Reshaping a nanobody against a YcfA family protein

The target was a YcfA family protein, or possibly one domain of it, and the binder was a 115-residue nanobody. Nothing was measured in a lab: every structure and outcome here came from a computer prediction.

Target sequence: MTKKLPRITASEIIKVLEQKGFKLARQSGSHKIYRNAKGLRVTVSFHSGKILHPKLLKSILNDADITVEELRKILKK

Starting nanobody: QVQLVESGGGLVQAGGSLRLSCAASGFISVSDPVAWYRQAPGKEREWVAAILDKFGEIKYADSVKGRFTISRDNAKNTVYLQMNSLKPEDTAVYYCYVLSDREYWGQGTQVTVSA

Predicted structure:
């Protein structure tokens, strides 16, 4: 079942990553690199207030092993 | 500042069980992810099991699912790995890992499983 990809900012996806156990490991300019305990690495290009391009958001979710359904569930909190 | 000390490794026959413990000194939040990794001779260190977040989401490598159980006791500041149905392929140095303000690694404990 394919759910519509939410329209969210970098700040919002970072909060989702933190809830899923990712922590900031390194930052270079606007690029924030997050890691979790199983060794996944996710790069987020942070630009305050801007909605992430769908391709970028999908890449982040794939790297984080987060499904769109999981994302939607976390955001409804 | 956190130091991690593993214990409980040793020599065991195939089919046997071991329980590894990882005692943490210093502050570890209940929301800090924890994991076990292992490194067999001549191989790269590989992830084995993790408690990913404070809600208790747990993941296992496919090679250990159903045989190994990760747990934590926050009151004792300790992480465990219960290893059942051990196989010779599980022979490795096992490392405790905590992701807090930075990555913390233990010194490792040897597990040897004889046929």
């Amino acid at each position: 079942m394919t759910k519509k990809l939410p329209r969210i900012t970098a700040s919002e996806i970072i909060k989702v990553l933190e809830q899923k156990g990712f922590k900031l490991a390194r930052q270079s300019g606007s690029h924030k690199i997050y890691r979790n305990a199983k060794g996944l690495r996710v790069t987020v290009s942070f630009h305050s207030g801007k909605i992430l391009h769908p391709k970028l958001l999908k890449s982040i979710l794939n790297d984080a092993d987060i499904t769109v359904e999981e994302l939607r569930k976390i955001l409804k909190k | 500042q956190v130091q991690l000390v593993e214990s409980g490794g040793g020599l065991v026959q195939a089919g046997g069980s071991l329980r590894l413990s990882c005692a943490a000194s210093g502050f570890i939040s209940v929301s800090d992810p924890v994991a076990w990794y292992r490194q067999a001779p001549g191989k790269e260190r590989e992830w084995v099991a993790a408690i990913l977040d404070k809600f208790g989401e747990i993941k296992y490598a496919d090679s250990v699912k159903g045989r190994f159980t990760i747990s934590r006791d926050n009151a004792k500041n300790t992480v465990y790995l219960q290893m059942n149905s051990l196989k010779p392929e599980d022979t490795a140095v096992y490392y405790c890992y905590v992701l807090s303000d930075r990555e913390y690694w233990g010194q490792g404990t040897q597990v040897t499983v004889s046929a």

Numbering runs sequentially along each chain, not by an antibody scheme.

The starting design gathered around a target loop, with its Ala35, Ala50 and Tyr97 against the target's Ala37. From the framework, Tyr37 hydrogen-bonded to the backbone of target Ala37 and Gly39, and Trp47 rested on target Lys38. CDR2 reached a target helix at Gln19 and Lys20, while CDR3 met the strand residues Lys23, Arg35 and Asn36. The nanobody's Asp32, Glu57 and Glu103 formed salt bridges with target Lys23, Lys20 and Arg35, respectively.

Each trial made substitutions in the nanobody and was compared with the baseline, the best design up to that point.

Trial 1. Proline in place of Lys54 scored below the baseline and was dropped. Neither residue kept a steady hold on the target from this CDR2 position, so contacts did not explain the loss. Proline restricts the backbone and may have disturbed the loop's shape.

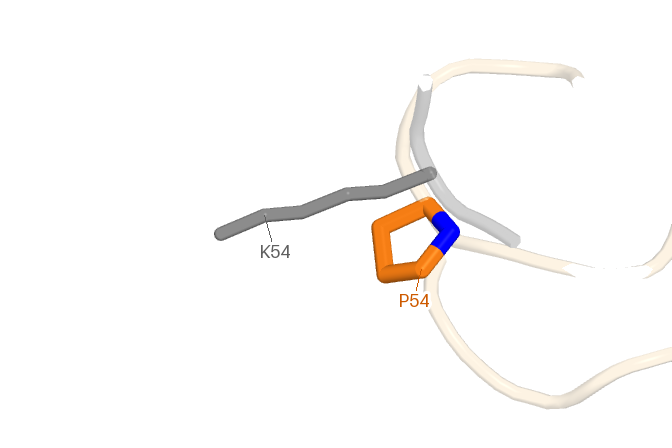
Proline in place of Lys54, with no target residue near enough to draw; close-ups show old side chains in gray, new ones in orange and target residues in blue. These views use one predicted model apiece and draw its polar contacts as dashes; some don't hold up in repeat predictions, and the text doesn't count them.

Trial 2. Serine in place of Asp53, with isoleucine in place of Leu99, made a poorer predicted binder. Serine, like aspartate, only grazed target Gln19, Lys20 and Gly21. In CDR3, isoleucine kept leucine's packing on target Lys23 and Asn36 and added Arg35, but lost a backbone hydrogen bond to Lys23. Elsewhere, binder Pro33 and Leu52 gained packing, and Glu57 no longer sat near the target's like-charged Glu70. These apparent gains left the loss unexplained, and neither substitution was kept.

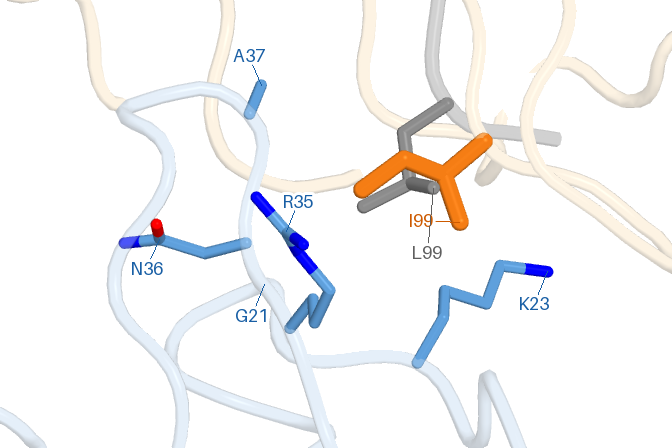
Isoleucine in place of Leu99, beside target Lys23, Arg35 and Asn36.

Trial 3. With methionine in place of Phe55 and arginine in place of Leu99, predicted affinity fell sharply, and the nanobody could not be placed reliably. Phe55 in CDR2 had lain against target Gln19. Methionine gave up that flat ring, while arginine brought positive charge toward target Lys23 and Arg35. Either could have been responsible.

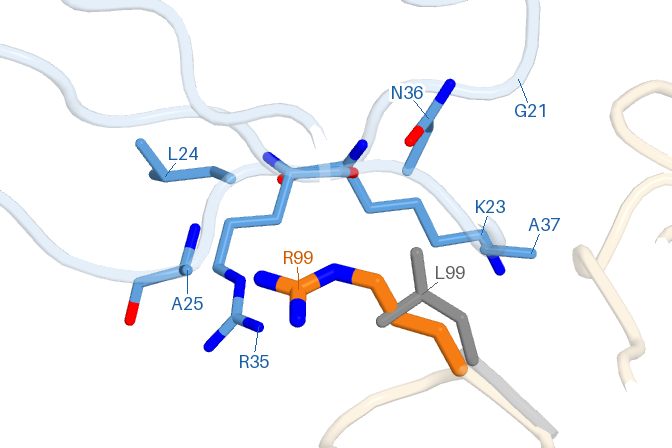
Arginine in place of Leu99, overlaid on the baseline pose near target Lys23, Arg35 and Asn36.

Trial 4. Asparagine in place of Leu52 and glutamate in place of Leu99 scored far below the baseline, leaving the binding position uncertain. The leucines had packed on target lysines, Leu52 on Lys38 and Leu99 on Lys23. Lysine has a long hydrocarbon stem beneath its charge, and polar replacements may have covered those stems poorly.

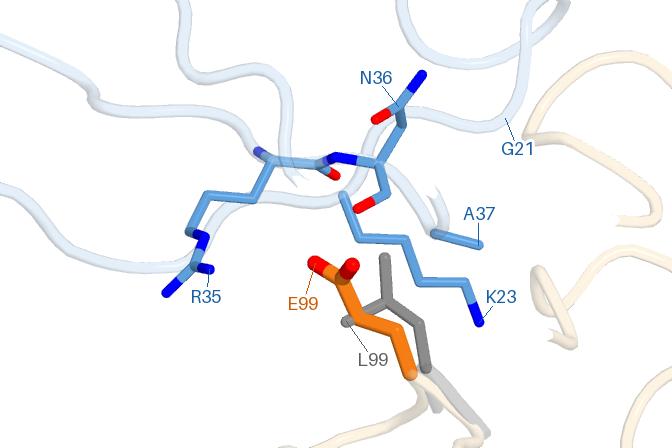
Glutamate in place of Leu99, superimposed on the baseline pose by target Lys23, Arg35 and Asn36.

Trial 5. Asparagine in place of Ser100, together with tyrosine in place of Glu103, gave a much poorer predicted binder with no dependable pose. Both positions lay in CDR3. Ser100 had only brushed target Lys23, while Glu103 made a salt bridge to Arg35 that tyrosine could not replace. That made position 103 a tempting explanation, but the pair could not establish it.

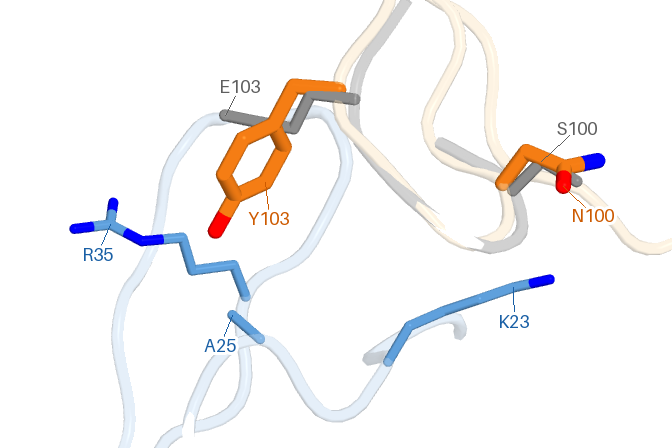
Tyrosine in place of Glu103 and asparagine in place of Ser100, with target Lys23, Ala25 and Arg35.

Trial 6. Valine in place of Phe55 and isoleucine in place of Leu99 sent predicted affinity steeply down, and no convincing complex emerged. The same isoleucine had still allowed a pose in trial 2. Suspicion therefore leaned toward valine, perhaps too short to cover target Gln19 as the ring had, though it was never tested alone.

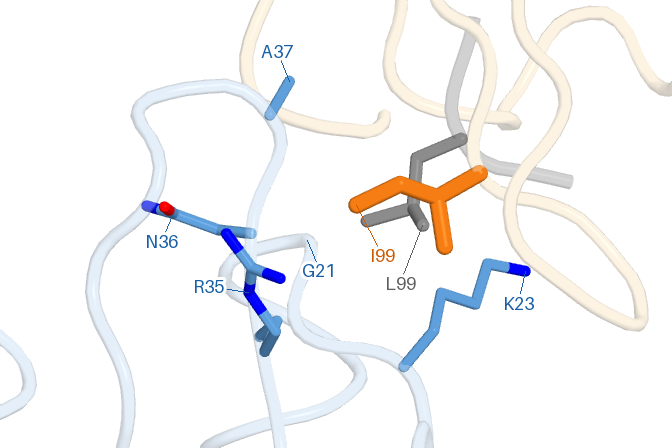
Isoleucine in place of Leu99, among target Gly21, Lys23, Arg35 and Asn36.

Trial 7. A design with tryptophan in place of Glu57 and lysine in place of Leu99 scored far lower and had no trustworthy placement. Removing the CDR2 glutamate eliminated possible repulsion from target Glu70, but also the salt bridge to Lys20. Lysine meanwhile added positive charge beside target Lys23. Both plausibly suited this basic surface poorly.

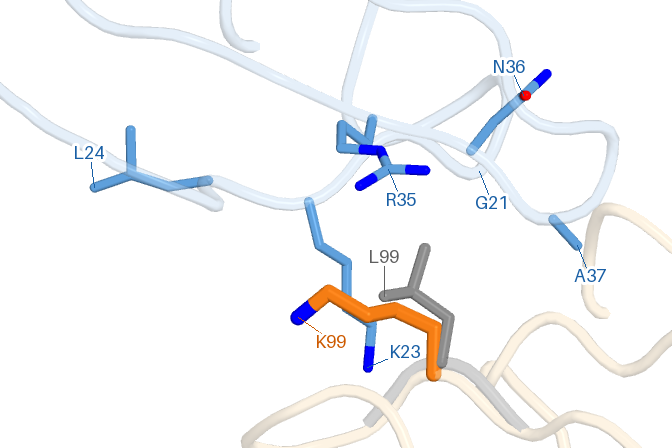
Lysine in place of Leu99, laid onto the baseline pose near target Lys23, Arg35 and Asn36.

Trial 8. Leucine in place of Asp32 and tyrosine in place of Asp53 produced a far poorer predicted binder, whose pose was unresolved. Leucine could not preserve the CDR1 salt bridge to target Lys23. Tyrosine put a large ring where aspartate had skimmed target Gln19, Lys20 and Gly21. Lost charge pairing, crowding or both may have contributed.

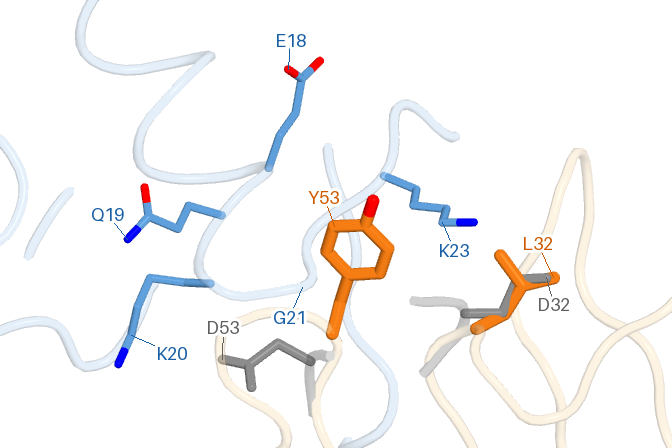
Tyrosine in place of Asp53 and leucine in place of Asp32, overlaid on the baseline pose with target Gln19, Lys20, Gly21 and Lys23.

Trial 9. Tryptophan in place of Leu99 scored far below the baseline. No reliable pose remained, and this time a single substitution was responsible. Leucine had fitted against target Lys23 and Asn36. Tryptophan is also hydrophobic, so its bulk and rigid shape were the likelier problem.

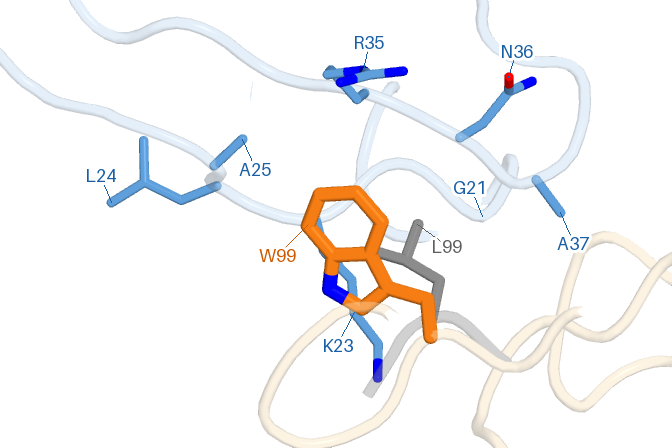
Tryptophan in place of Leu99, with target Lys23, Ala25, Arg35 and Asn36.

Trial 10. Serine in place of Val30 left predicted affinity about the same. Neither side chain at this CDR1 position touched the target consistently, which probably explained why a polar residue served as well as a greasy one. The baseline kept its valine.

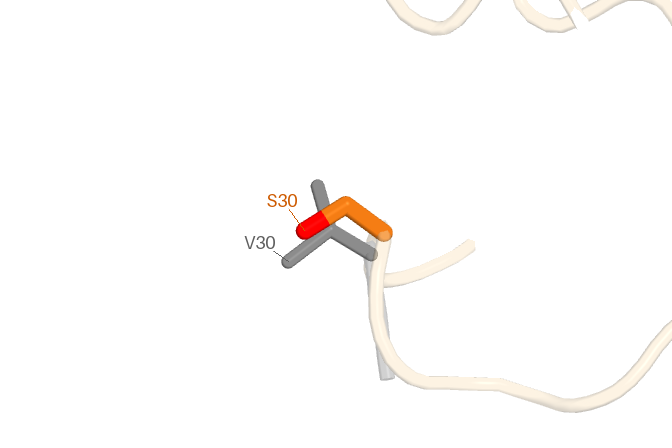
Serine in place of Val30, with no target residue close enough to show.

Trial 11. Serine in place of Asp101 scored level with the baseline and was not adopted. This CDR3 position had no lasting target contact before or after. Nearby, the backbone hydrogen bond from binder Leu99 to target Lys23 disappeared, suggesting that this bond mattered little.

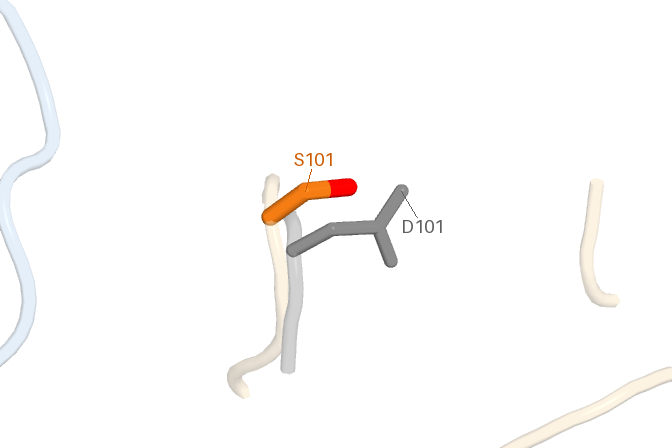
Serine in place of Asp101, with no target residue within drawing range.

Trial 12. With tryptophan in place of Tyr97, predicted affinity dropped a long way and the docking became uncertain. The CDR3 tyrosine had pressed against target Ala37, alongside the binder's Ala35 and Ala50. A larger double ring may not have fitted that close arrangement, despite remaining aromatic.

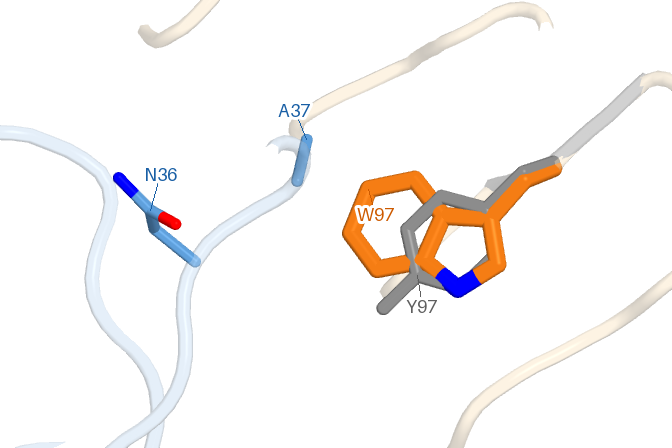
Tryptophan in place of Tyr97, superimposed on the baseline pose beside target Asn36 and Ala37.

Trial 13. Asparagine in place of Asp53, with serine in place of Asp101, scored above the baseline. Where aspartate had only skirted the target helix, Asn53 hydrogen-bonded to the backbone of Gln19. Asparagine is similar in size, but its amide can donate a hydrogen bond to a backbone carbonyl, which a charged aspartate cannot. Ser101 still made no steady contact and had been neutral alone, so asparagine probably supplied the gain. Both substitutions entered the new baseline.

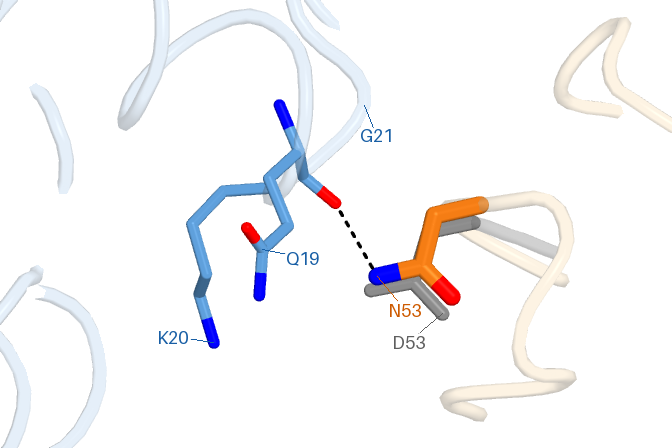
Asparagine in place of Asp53, next to target Gln19, Lys20 and Gly21.

Trial 14. Arginine in place of Tyr97 made a much poorer predicted binder than the new baseline, without a credible pose. It traded the ring on target Ala37 for a flexible, charged side chain that alanine's methyl group could not pair with. Together with trial 12, this suggested a site particular about both shape and chemistry.

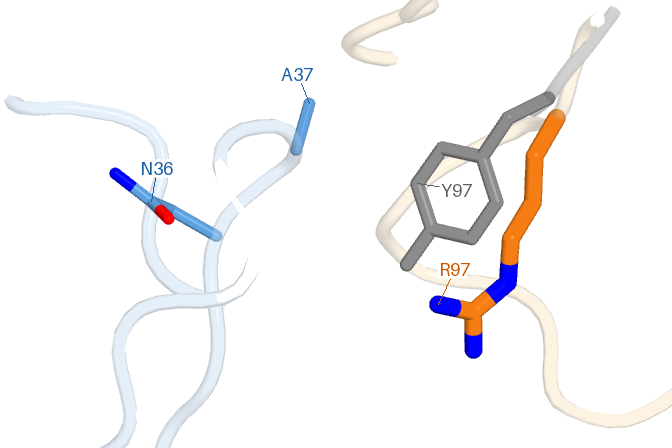
Arginine in place of Tyr97, laid onto the baseline pose by target Asn36 and Ala37.

Trial 15. Tryptophan in place of Leu52 scored far below the baseline, and the prediction settled on no clear placement. Leucine had leaned on target Lys38 from CDR2. Aromatic rings can pack well against lysine, but this one may have lacked room beside the target loop.

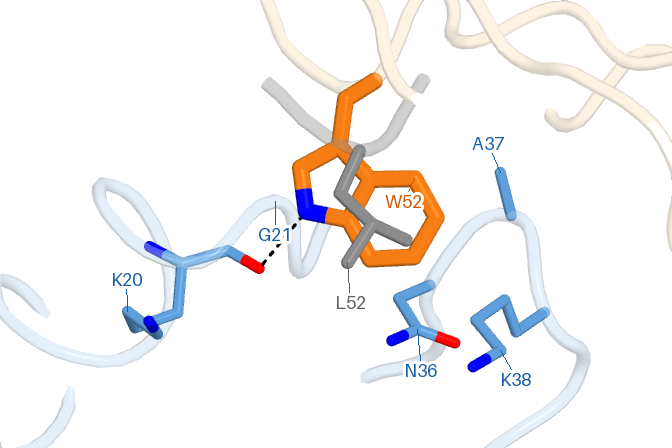
Tryptophan in place of Leu52, overlaid on the baseline pose near target Asn36, Ala37 and Lys38.

Trial 16. With glycine in place of Pro33, predicted affinity rose. Proline had packed on target Gly21, whereas glycine made only a glancing contact with target Ala37, and binder Leu99 lost its backbone hydrogen bond to Lys23. These contacts did not account for the gain. Perhaps a freer CDR1 backbone let neighboring residues settle more comfortably. Gly33 joined the baseline.

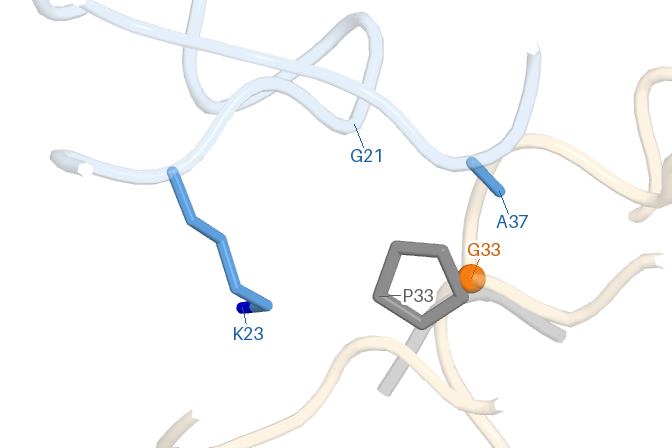
Glycine in place of Pro33, with target Gly21, Lys23 and Ala37.

Trial 17. Asparagine in place of Ser100 gave a far poorer predicted binder. Both residues just brushed target Lys23, yet the nanobody's pose shifted. The local contact offered no explanation, although asparagine may have altered the shape of CDR3. This substitution could thus have contributed in trial 5, leaving the role of Glu103 unsettled.

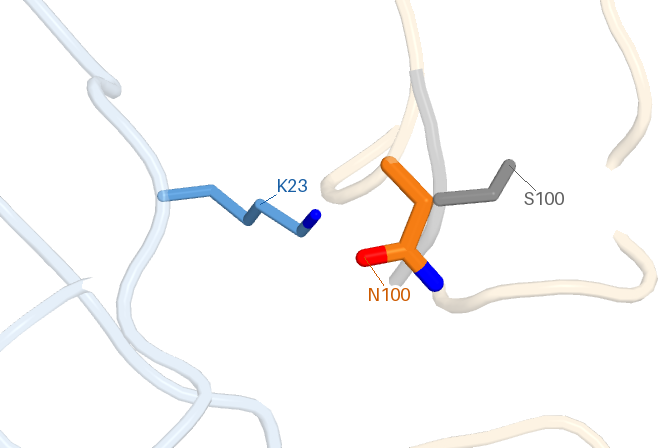
Asparagine in place of Ser100, beside target Lys23.

Trial 18. Leucine in place of Ala50 and glutamate in place of Leu99 scored far below the baseline, with no pose that could be trusted. The small CDR2 alanine had sat against target Ala37, where leucine may have been too bulky. Glutamate again removed hydrophobic packing on target Lys23 and Asn36. Their effects could not be separated, and neither was kept.

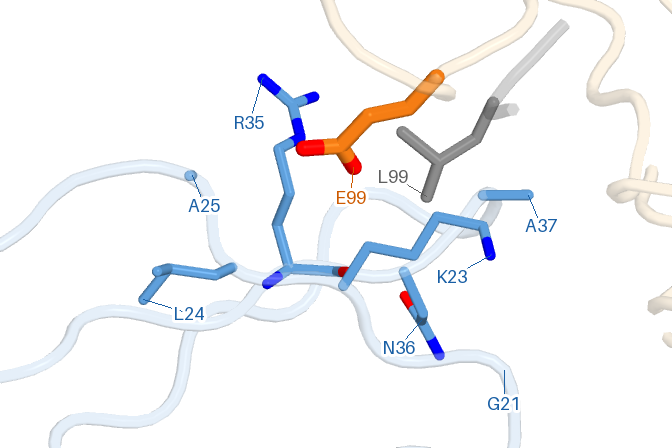
Glutamate in place of Leu99, superimposed on the baseline pose near target Lys23, Arg35 and Asn36.

The best design was the one from trial 16, carrying glycine in place of Pro33, asparagine in place of Asp53 and serine in place of Asp101. It scored far above the starting design, and its interface was predicted with confidence.

Final nanobody: QVQLVESGGGLVQAGGSLRLSCAASGFISVSDGVAWYRQAPGKEREWVAAILNKFGEIKYADSVKGRFTISRDNAKNTVYLQMNSLKPEDTAVYYCYVLSSREYWGQGTQVTVSA

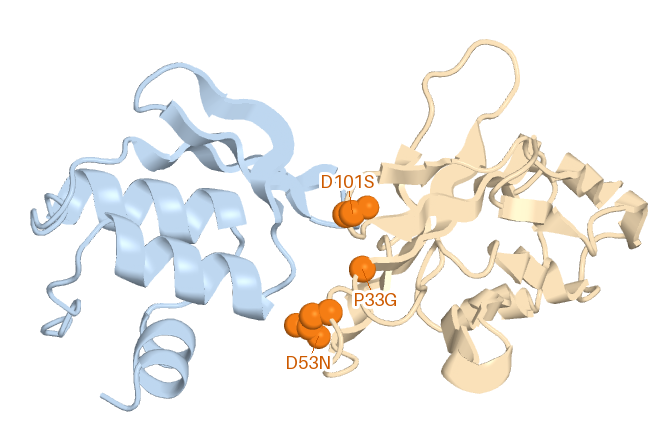
The final complex, with the target in pale blue, the nanobody in pale orange and side chains that differ from the start as orange spheres.

For this target, the predictions favored a close fit around its Ala37 loop. The binder met it with small alanines at 35 and 50, a tyrosine ring at 97, backbone-directed hydrogen bonds from Tyr37, and Trp47 against target Lys38. Leucine was the preferred residue at binder position 99, on target Lys23 and Asn36, and also at 52. At the target's Gln19, the favored design offered the ring of Phe55 and a hydrogen bond donor, Asn53. Glycine outdid proline at binder position 33, while positions 30 and 101 tolerated serine.

The favored design also kept the acidic Asp32, Glu57 and Glu103 opposite target Lys23, Lys20 and Arg35. These, like Phe55 and Ala50, were only changed in pairs with other positions, so their individual importance remained uncertain. The clearest things to avoid in the binder were tryptophan at 52, 97 or 99, arginine at 97, asparagine at 100 and proline at 54. Charged residues at 99 also fared badly, though always alongside another substitution.